Scientist: A phenylalanine on a loop marks one end of this site on RsfS, the bacterial ribosomal silencing factor.

The target sequence is MTYVVSGHLEVSKGVLVEGVLLDPAQLAKAAVDIASDKKASDILLLDIREVTVFADYFVICSGSNPRLIQTIASTIDEELGKQGARLLHREGTADTGWILLDFGDVVVHIFAPKEREYYRLERLWSDAKTVVYLQ

The starting minibinder, 93 residues long, is SKEEQNQMKLPTTMARKVLRKTKETDDLDAVKNILSYLFEFLKKFIEMYGVPKKEKQKILEGAIEVLEKVKKRHPELKDFIEEIIKKAKEVMQ

In silico complex, binder last:
């Protein structure tokens, strides 16, 4: 399919797309900032590009109660969507204590405290580079 | 249950991403690497969290479904994929 935007062909399919998306690193950092602003705790940004083919960055954080976990998740989805990020998949709900948001190259994990401690997902990618850690 | 749902979250997500990633390339070596990574990751996940037999079976059956779909798309990888499926079935026991 070919279409024109602002009088230009998009390069990837013969149509130039006007607009700028955040790159994966910028997107992940935006998710960290949103989580921090919404009072998430134990916020971890991992660069996983060298240890897996599935994504570039993981953001892992905790919310103290289900309402906060939901607010963190919905705010990240809304604000990253304004930056052009498409939510590809979501797993879980706040009452399970774990919400997973898959934005493709960035995956966000929002845990309740007990589930954060039990899973400690960062252990699955222990060779990953820690880019940010906020208590 | 809540714990059963949680144990399926990451495996389900990884299986979905693998199926998507294998559609995005025609490089057979890349496809093989992606499939091997999925299987090895799921083994590590099951072991690290002591996943109960019921959920282990669901996880590995889901992985086999992805492997079968990729095998249909890339018949050249039949022997490679069938070996991974055989290993997955052994882990389920």
């Amino acid at each position: 399919m070919t279409y024109v935007v602002s009088g230009h062909l998009e390069v990837s399919k013969g149509v130039l797309v006007e607009g700028v998306l955040l790159d994966p690193a910028q997107l992940a950092k935006a998710a960290v900032d949103i989580a921090s602003d919404k009072k998430a705790s134990d916020i971890l940004l991992l660069d996983i590009r060298e240890v897996t083919v599935f994504a570039d960055y993981f953001v892992i954080c905790s919310g103290s109660n289900p309402r906060l976990i939901q607010t963190i998740a919905s705010t990240i989805d809304e604000e990253l969507g304004k930056q052009g990020a498409r939510l590809l998949h979501r797993e879980g709900t706040a009452d399970t204590g774990w919400i997973l948001l898959d934005f493709g190259d960035v995956v966000v994990h929002i845990f309740a405290p007990k589930e954060r401690e039990y899973y400690r997902l960062e252990r699955l990618w222990s060779d990953a580079k820690t880019v940010v850690y906020l208590q | 249950s809540k714990e059963e749902q949680n144990q399926m979250k990451l495996p389900t997500t990884m299986a979905r991403k693998v199926l998507r990633k294998t559609k995005e390339t025609d490089d057979l070596d890349a496809v093989k690497n992606i499939l091997s990574y999925l299987f090895e990751f799921l083994k590590k996940f099951i072991e690290m969290y002591g996943v109960p037999k019921k959920e282990k079976q669901k996880i590995l059956e889901g992985a086999i479904e992805v492997l079968e779909k990729v095998k249909k798309r890339h018949p050249e990888l039949k022997d490679f994929i069938e070996e991974i499926i055989k290993k997955a079935k052994e882990v389920m026991q």

How do the two meet?

Colleague: That residue is the target's Phe54, and the binder's first two helices both touch it. Helix 1 also crosses the target's strands around Trp98, while helix 2 reaches the target's Tyr119, Leu124 and Trp125. All the structures and binding outcomes here are computed predictions, not measurements.

Scientist: What does V18A do in helix 1?

Colleague: It gives a predicted gain and becomes the working design. The binder's Val18 rests against the target's Phe54, and alanine keeps that contact with less bulk. A smaller side chain may let the ring settle more comfortably against the helix.

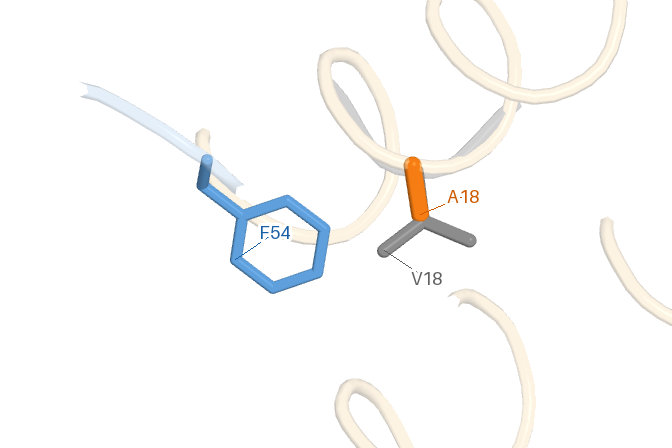
V18A beside the target's Phe54, with the old side chain gray, the new one orange and the target's residues blue. Only one of the repeated predictions is pictured each time, with dashes for its possible hydrogen bonds; some don't hold up in repeat predictions, and the text doesn't count them.

Scientist: And N6Y+M14Q, in the same helix?

Colleague: That variant ranks far worse, so neither replacement stays. The binder's Asn6 hydrogen bonds to the backbone of the target's Thr96 and lies against Trp98 and Tyr119, whereas tyrosine only leans on Thr96. At binder position 14, glutamine keeps methionine's contact with the target's Phe54 but loses Trp125. Either the missing bond or a polar amide among aromatic rings could be responsible.

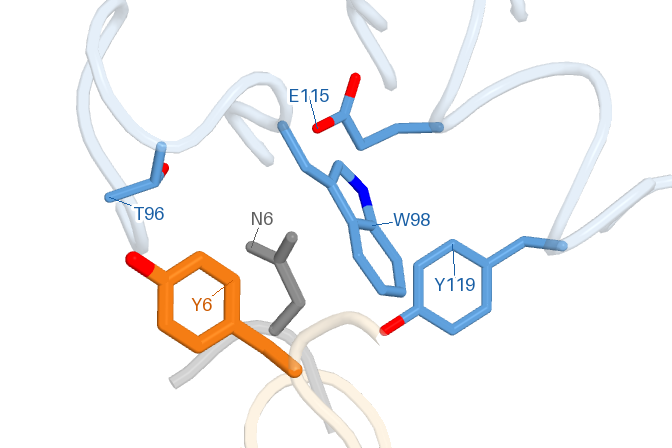
N6Y with the target's Thr96, Trp98, Glu115 and Tyr119.

Scientist: How does Q5A fare?

Colleague: It is predicted to be harmless, but is not adopted. The binder's Gln5, early in helix 1, only grazes the target's Thr96, and alanine has no lasting contact. The binder's Thr12 also slips off the target's Glu91, apparently at little cost.

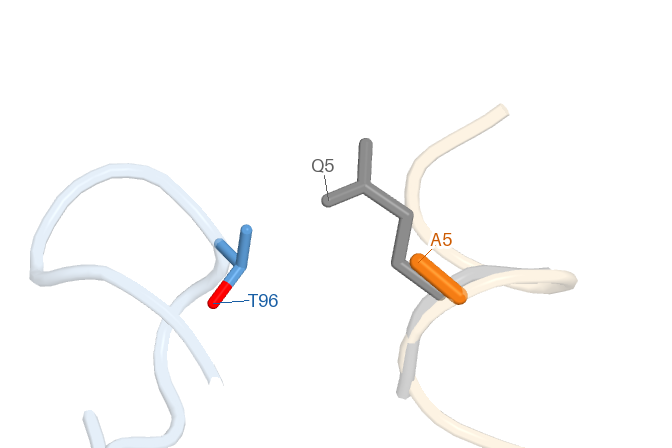
Q5A beside the target's Thr96.

Scientist: What about I34Y, in helix 2?

Colleague: Computed binding stays about level, and the working design keeps isoleucine. The binder's Ile34 just brushes the target's Val53 and Phe54. Tyrosine makes fuller contact with Val53, but extra surface at this edge seems to add little.

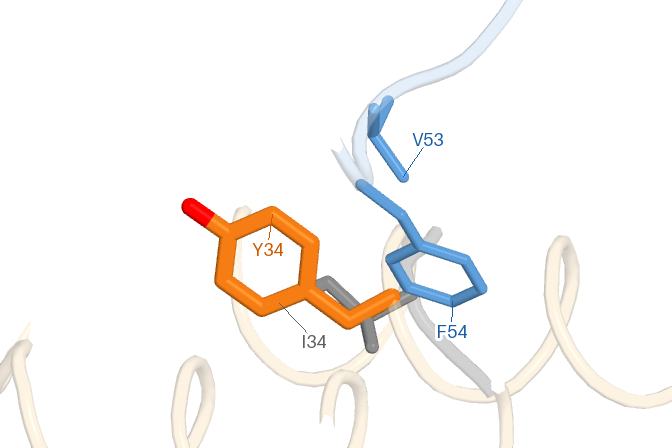
I34Y with the target's Val53 and Phe54.

Scientist: What happens with L10V?

Colleague: Computed binding goes down, so leucine stays. The binder's Leu10, in helix 1, sits against the target's Trp98 and Leu121. Valine touches both too, so the contacts alone don't explain the loss. Being shorter and branched near the backbone, it may fill this hydrophobic space less well or make the helix less stable.

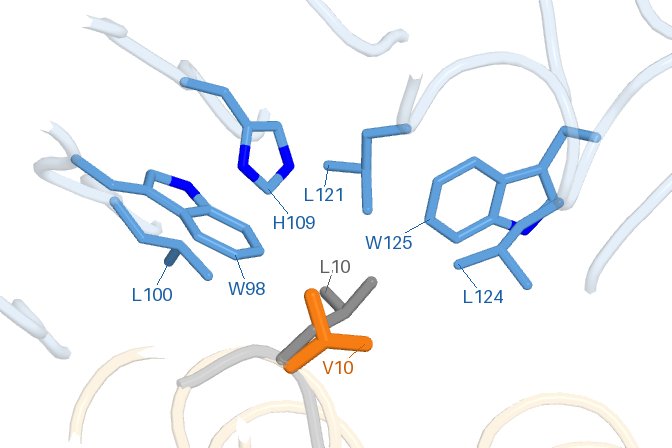
L10V among the target's Trp98, Leu100, Leu121 and Trp125.

Scientist: How about Y37F+Y49W, both in helix 2?

Colleague: The pair brings a large predicted loss and is dropped. The binder's Tyr37 hydrogen bonds to the target's Thr52. Phenylalanine lies along the same loop, from Val51 to Phe54, but lacks the hydroxyl for that bond. At binder position 49, tryptophan retains tyrosine's bond to the target's Tyr119 backbone and adds contacts with Tyr118 and Leu121. The lost bond or the bulkier ring could be at fault, and touching more residues does not compensate.

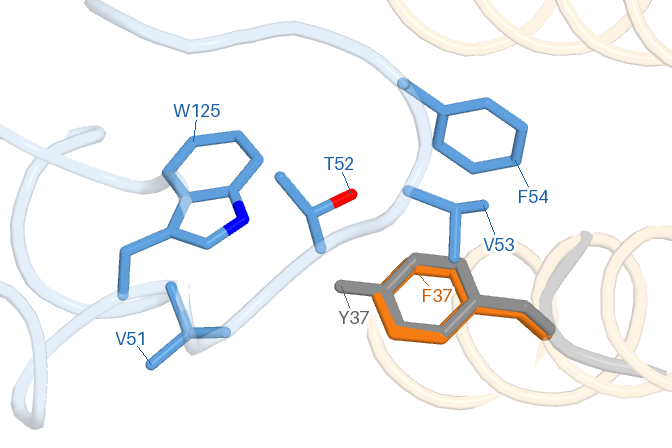
Y37F with the target's Val51, Thr52, Val53, Phe54 and Trp125.

Scientist: Where does E3D+A18F rank?

Colleague: Far worse, which leaves the working design as it is. Binder position 3 hardly reaches the target with either acid. At binder position 18, phenylalanine touches the target's Val53 as well as Phe54, while the binder's Lys21 and Tyr37 each lose some contact with that loop. Crowding would fit alanine's advantage over valine here, although the effect of E3D cannot be separated out.

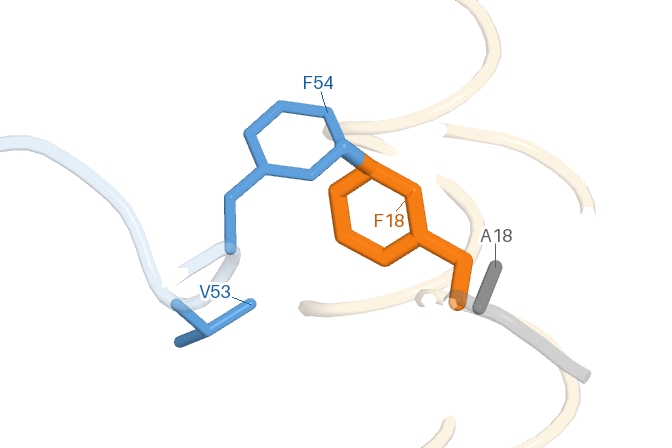
A18F beside the target's Val53 and Phe54.

Scientist: What does Y37Q do?

Colleague: It is predicted to be helpful and joins V18A in the working design. Like tyrosine, glutamine hydrogen bonds to the target's Thr52 and touches Val53 and Phe54, but it also bonds to the Val53 backbone. The binder's Lys21 gains a bond to that backbone too. A flexible amide, able to donate and accept hydrogen bonds, seems well suited to this loop. Phenylalanine, in the earlier pair, can do neither.

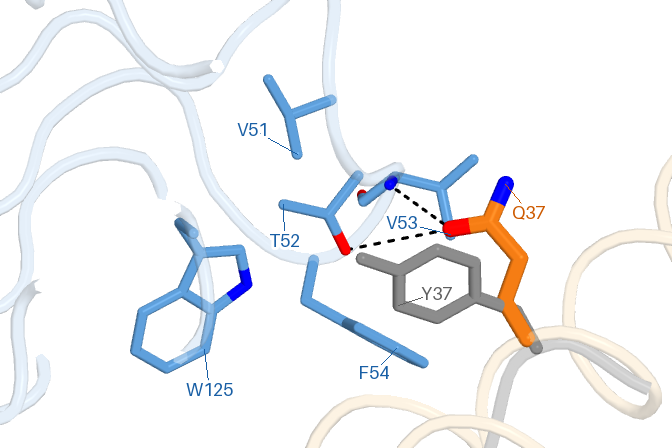
Y37Q with the target's Thr52, Val53, Phe54 and Trp125.

Scientist: And L38W, next along helix 2?

Colleague: It ranks about the same and is not carried forward. Leucine skims the target's Phe54, and tryptophan presses against it. Meanwhile, some contacts disappear, including the binder's Met14 with the target's Trp125 and the binder's Phe41 with the target's Leu124. The gains and losses may cancel.

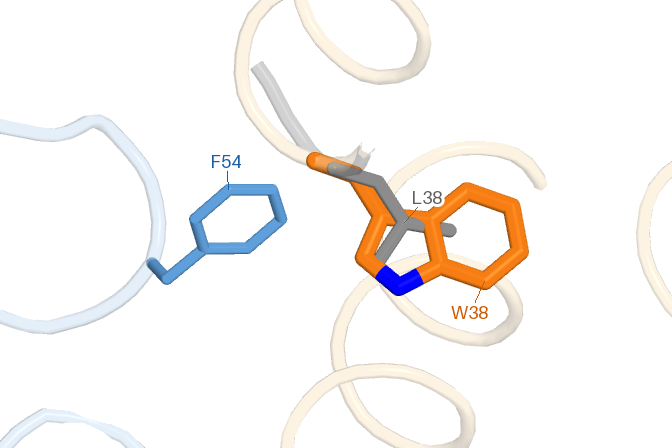
L38W beside the target's Phe54.

Scientist: What comes of L10P+R16E, in helix 1?

Colleague: By the model, this variant is far less likely to bind, and it is set aside. The binder's Leu10 touches the target's Trp98, Leu121 and Trp125, while proline keeps only Trp98 and tends to disrupt helices. The binder's Arg16 hydrogen bonds to the target's His89, which glutamate scarcely reaches. The binder's Lys9 also loses its bonds to the target's Thr96 and Trp98. A disturbed helix is plausible, but both replacements may contribute.

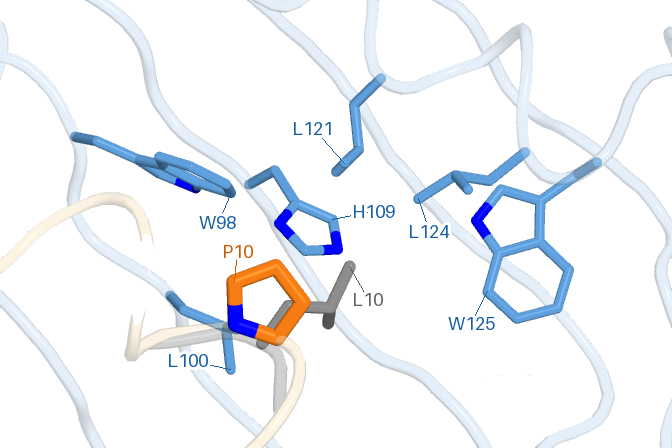
L10P among the target's Trp98, Leu100, Leu121 and Trp125.

Scientist: How does N6M+Y49F compare?

Colleague: Computed binding falls sharply, so both original residues stay. Methionine at binder position 6 still lies against the target's Trp98 and Tyr119, but cannot make asparagine's bond to the Thr96 backbone. Phenylalanine at binder position 49 still touches the target's Tyr119 and Leu124, but loses tyrosine's bond to the Tyr119 backbone. The binder's Lys9 loses its hydrogen bonds again. This suggests that nonpolar contact is a poor substitute for these bonds, without showing which replacement costs more.

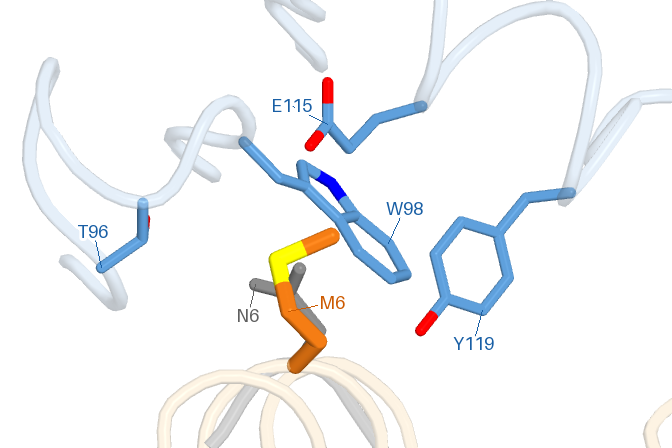
N6M with the target's Thr96, Trp98, Glu115 and Tyr119.

Scientist: What about Q7L?

Colleague: It is predicted to be neutral, and glutamine remains. Either side chain at this helix 1 position only grazes the target's Tyr119, so its polarity probably matters little to the interface.

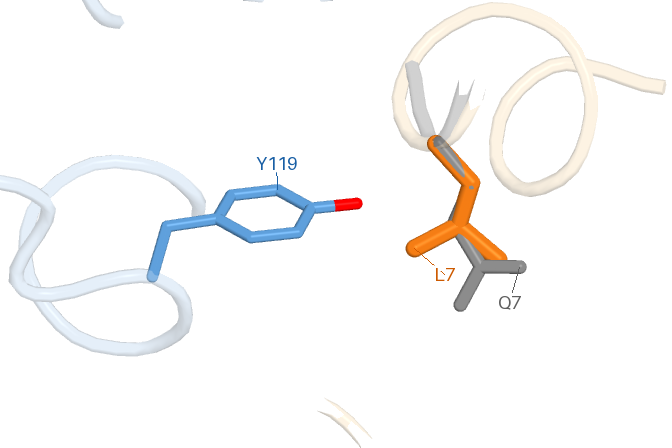
Q7L beside the target's Tyr119.

Scientist: And K9T+F41L, one in each helix?

Colleague: Computed binding goes up, and both enter the working design. At binder position 9, threonine gives up lysine's hydrogen bonds to the target's Thr96 and Trp98, stays against Glu91 and Trp98, and adds Leu100. The binder's Gln5 and Asn6 now lie against the target's Thr96, with Asn6 gaining a hydrogen bond. At binder position 41, leucine keeps phenylalanine's contact with the target's Trp125 and exchanges Leu124 for Phe54. Smaller side chains may let the helices seat better, even though the binder's Leu10 and Met14 lose some contact. Neither replacement can take the credit alone.

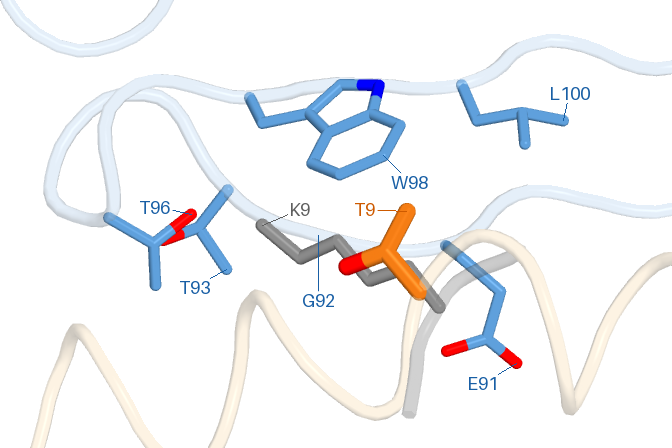
K9T with the target's Glu91, Thr96, Trp98 and Leu100.

Scientist: What does I34Y do on this background?

Colleague: Again the ranking hardly moves, and isoleucine stays. Tyrosine turns a glancing approach to the target's Val53 and Phe54 into steady contact with Val53, as before. The nearby changes in helix 2 do not seem to make that any more useful.

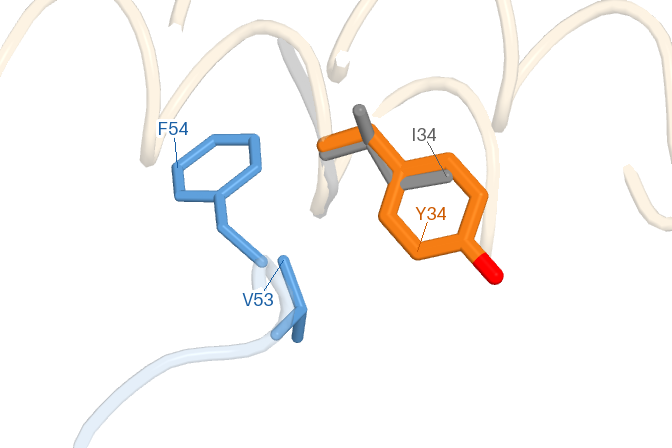
I34Y beside the target's Val53 and Phe54.

Scientist: How does T12I+K21R fare in helix 1?

Colleague: There is no clear predicted gain or loss, so neither is kept. Isoleucine rests on the target's Glu91 just as threonine does. The binder's Lys21 bonds to the target's Val53 backbone, whereas arginine bonds to the backbones of Phe54 and Gly104 and forms a salt bridge with Asp105. It looks like an even exchange of polar contacts.

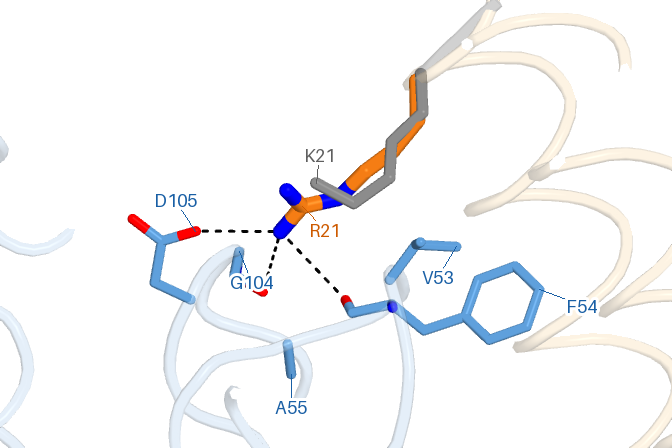
K21R with the target's Val53, Phe54, Gly104 and Asp105.

Scientist: And R20Y?

Colleague: It ranks level with the working design, which keeps arginine. The binder's Arg20, in helix 1, lies against the target's Leu88, while tyrosine finds no steady partner. That contact appears dispensable.

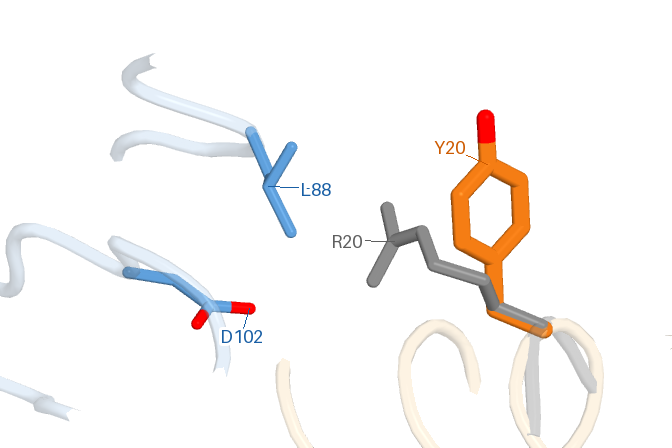
R20Y with the target's Leu88 and Asp102.

Scientist: Which design ranks best overall?

Colleague: The one carrying K9T+V18A+Y37Q+F41L. It ranks far better than the start, and its interface is predicted with confidence.

Its sequence is SKEEQNQMTLPTTMARKALRKTKETDDLDAVKNILSQLFELLKKFIEMYGVPKKEKQKILEGAIEVLEKVKKRHPELKDFIEEIIKKAKEVMQ

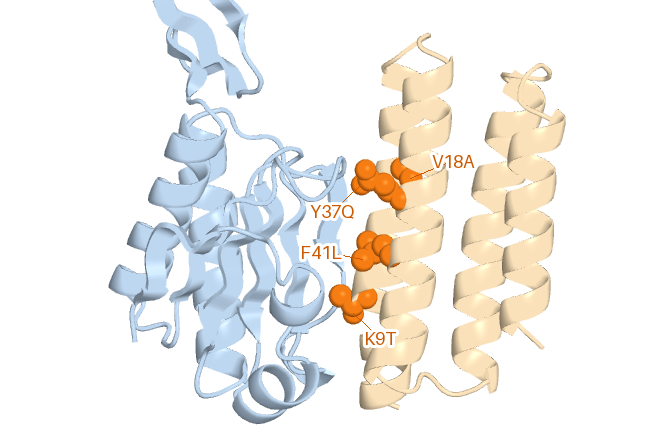
The final complex, with the target pale blue, the binder pale orange and the side chains of K9T+V18A+Y37Q+F41L as orange spheres.

Scientist: So what does this target want from a binder?

Colleague: Around the target's Phe54 loop, the predictions favor a small side chain at binder position 18 and a flexible hydrogen bonding one at 37. Over the target's Trp98 and Trp125, they prefer leucine to valine at binder position 10. Single replacements support each of these.

The evidence from pairs is less specific. It favors the binder's Thr9 and Leu41 together, and keeping its Asn6 and Tyr49 for bonds to the target's backbone. It is also consistent with a hydrophobic Met14 and a long, hydrogen bonding Arg16 on the binder. The binder's Lys17 forms a salt bridge with the target's Asp102 and bonds to the backbones of Phe54 and Gly104, though no variant tests it.

The predictions argue against bulk at binder position 18, proline within helix 1, and giving up the hydrogen bonds at 6, 37 or 49, all judged from paired replacements. Changes at binder positions 5, 7, 20, 34 and 38 make little difference. Overall, they favor a close hydrophobic fit with well placed hydrogen bonds over simply adding larger rings.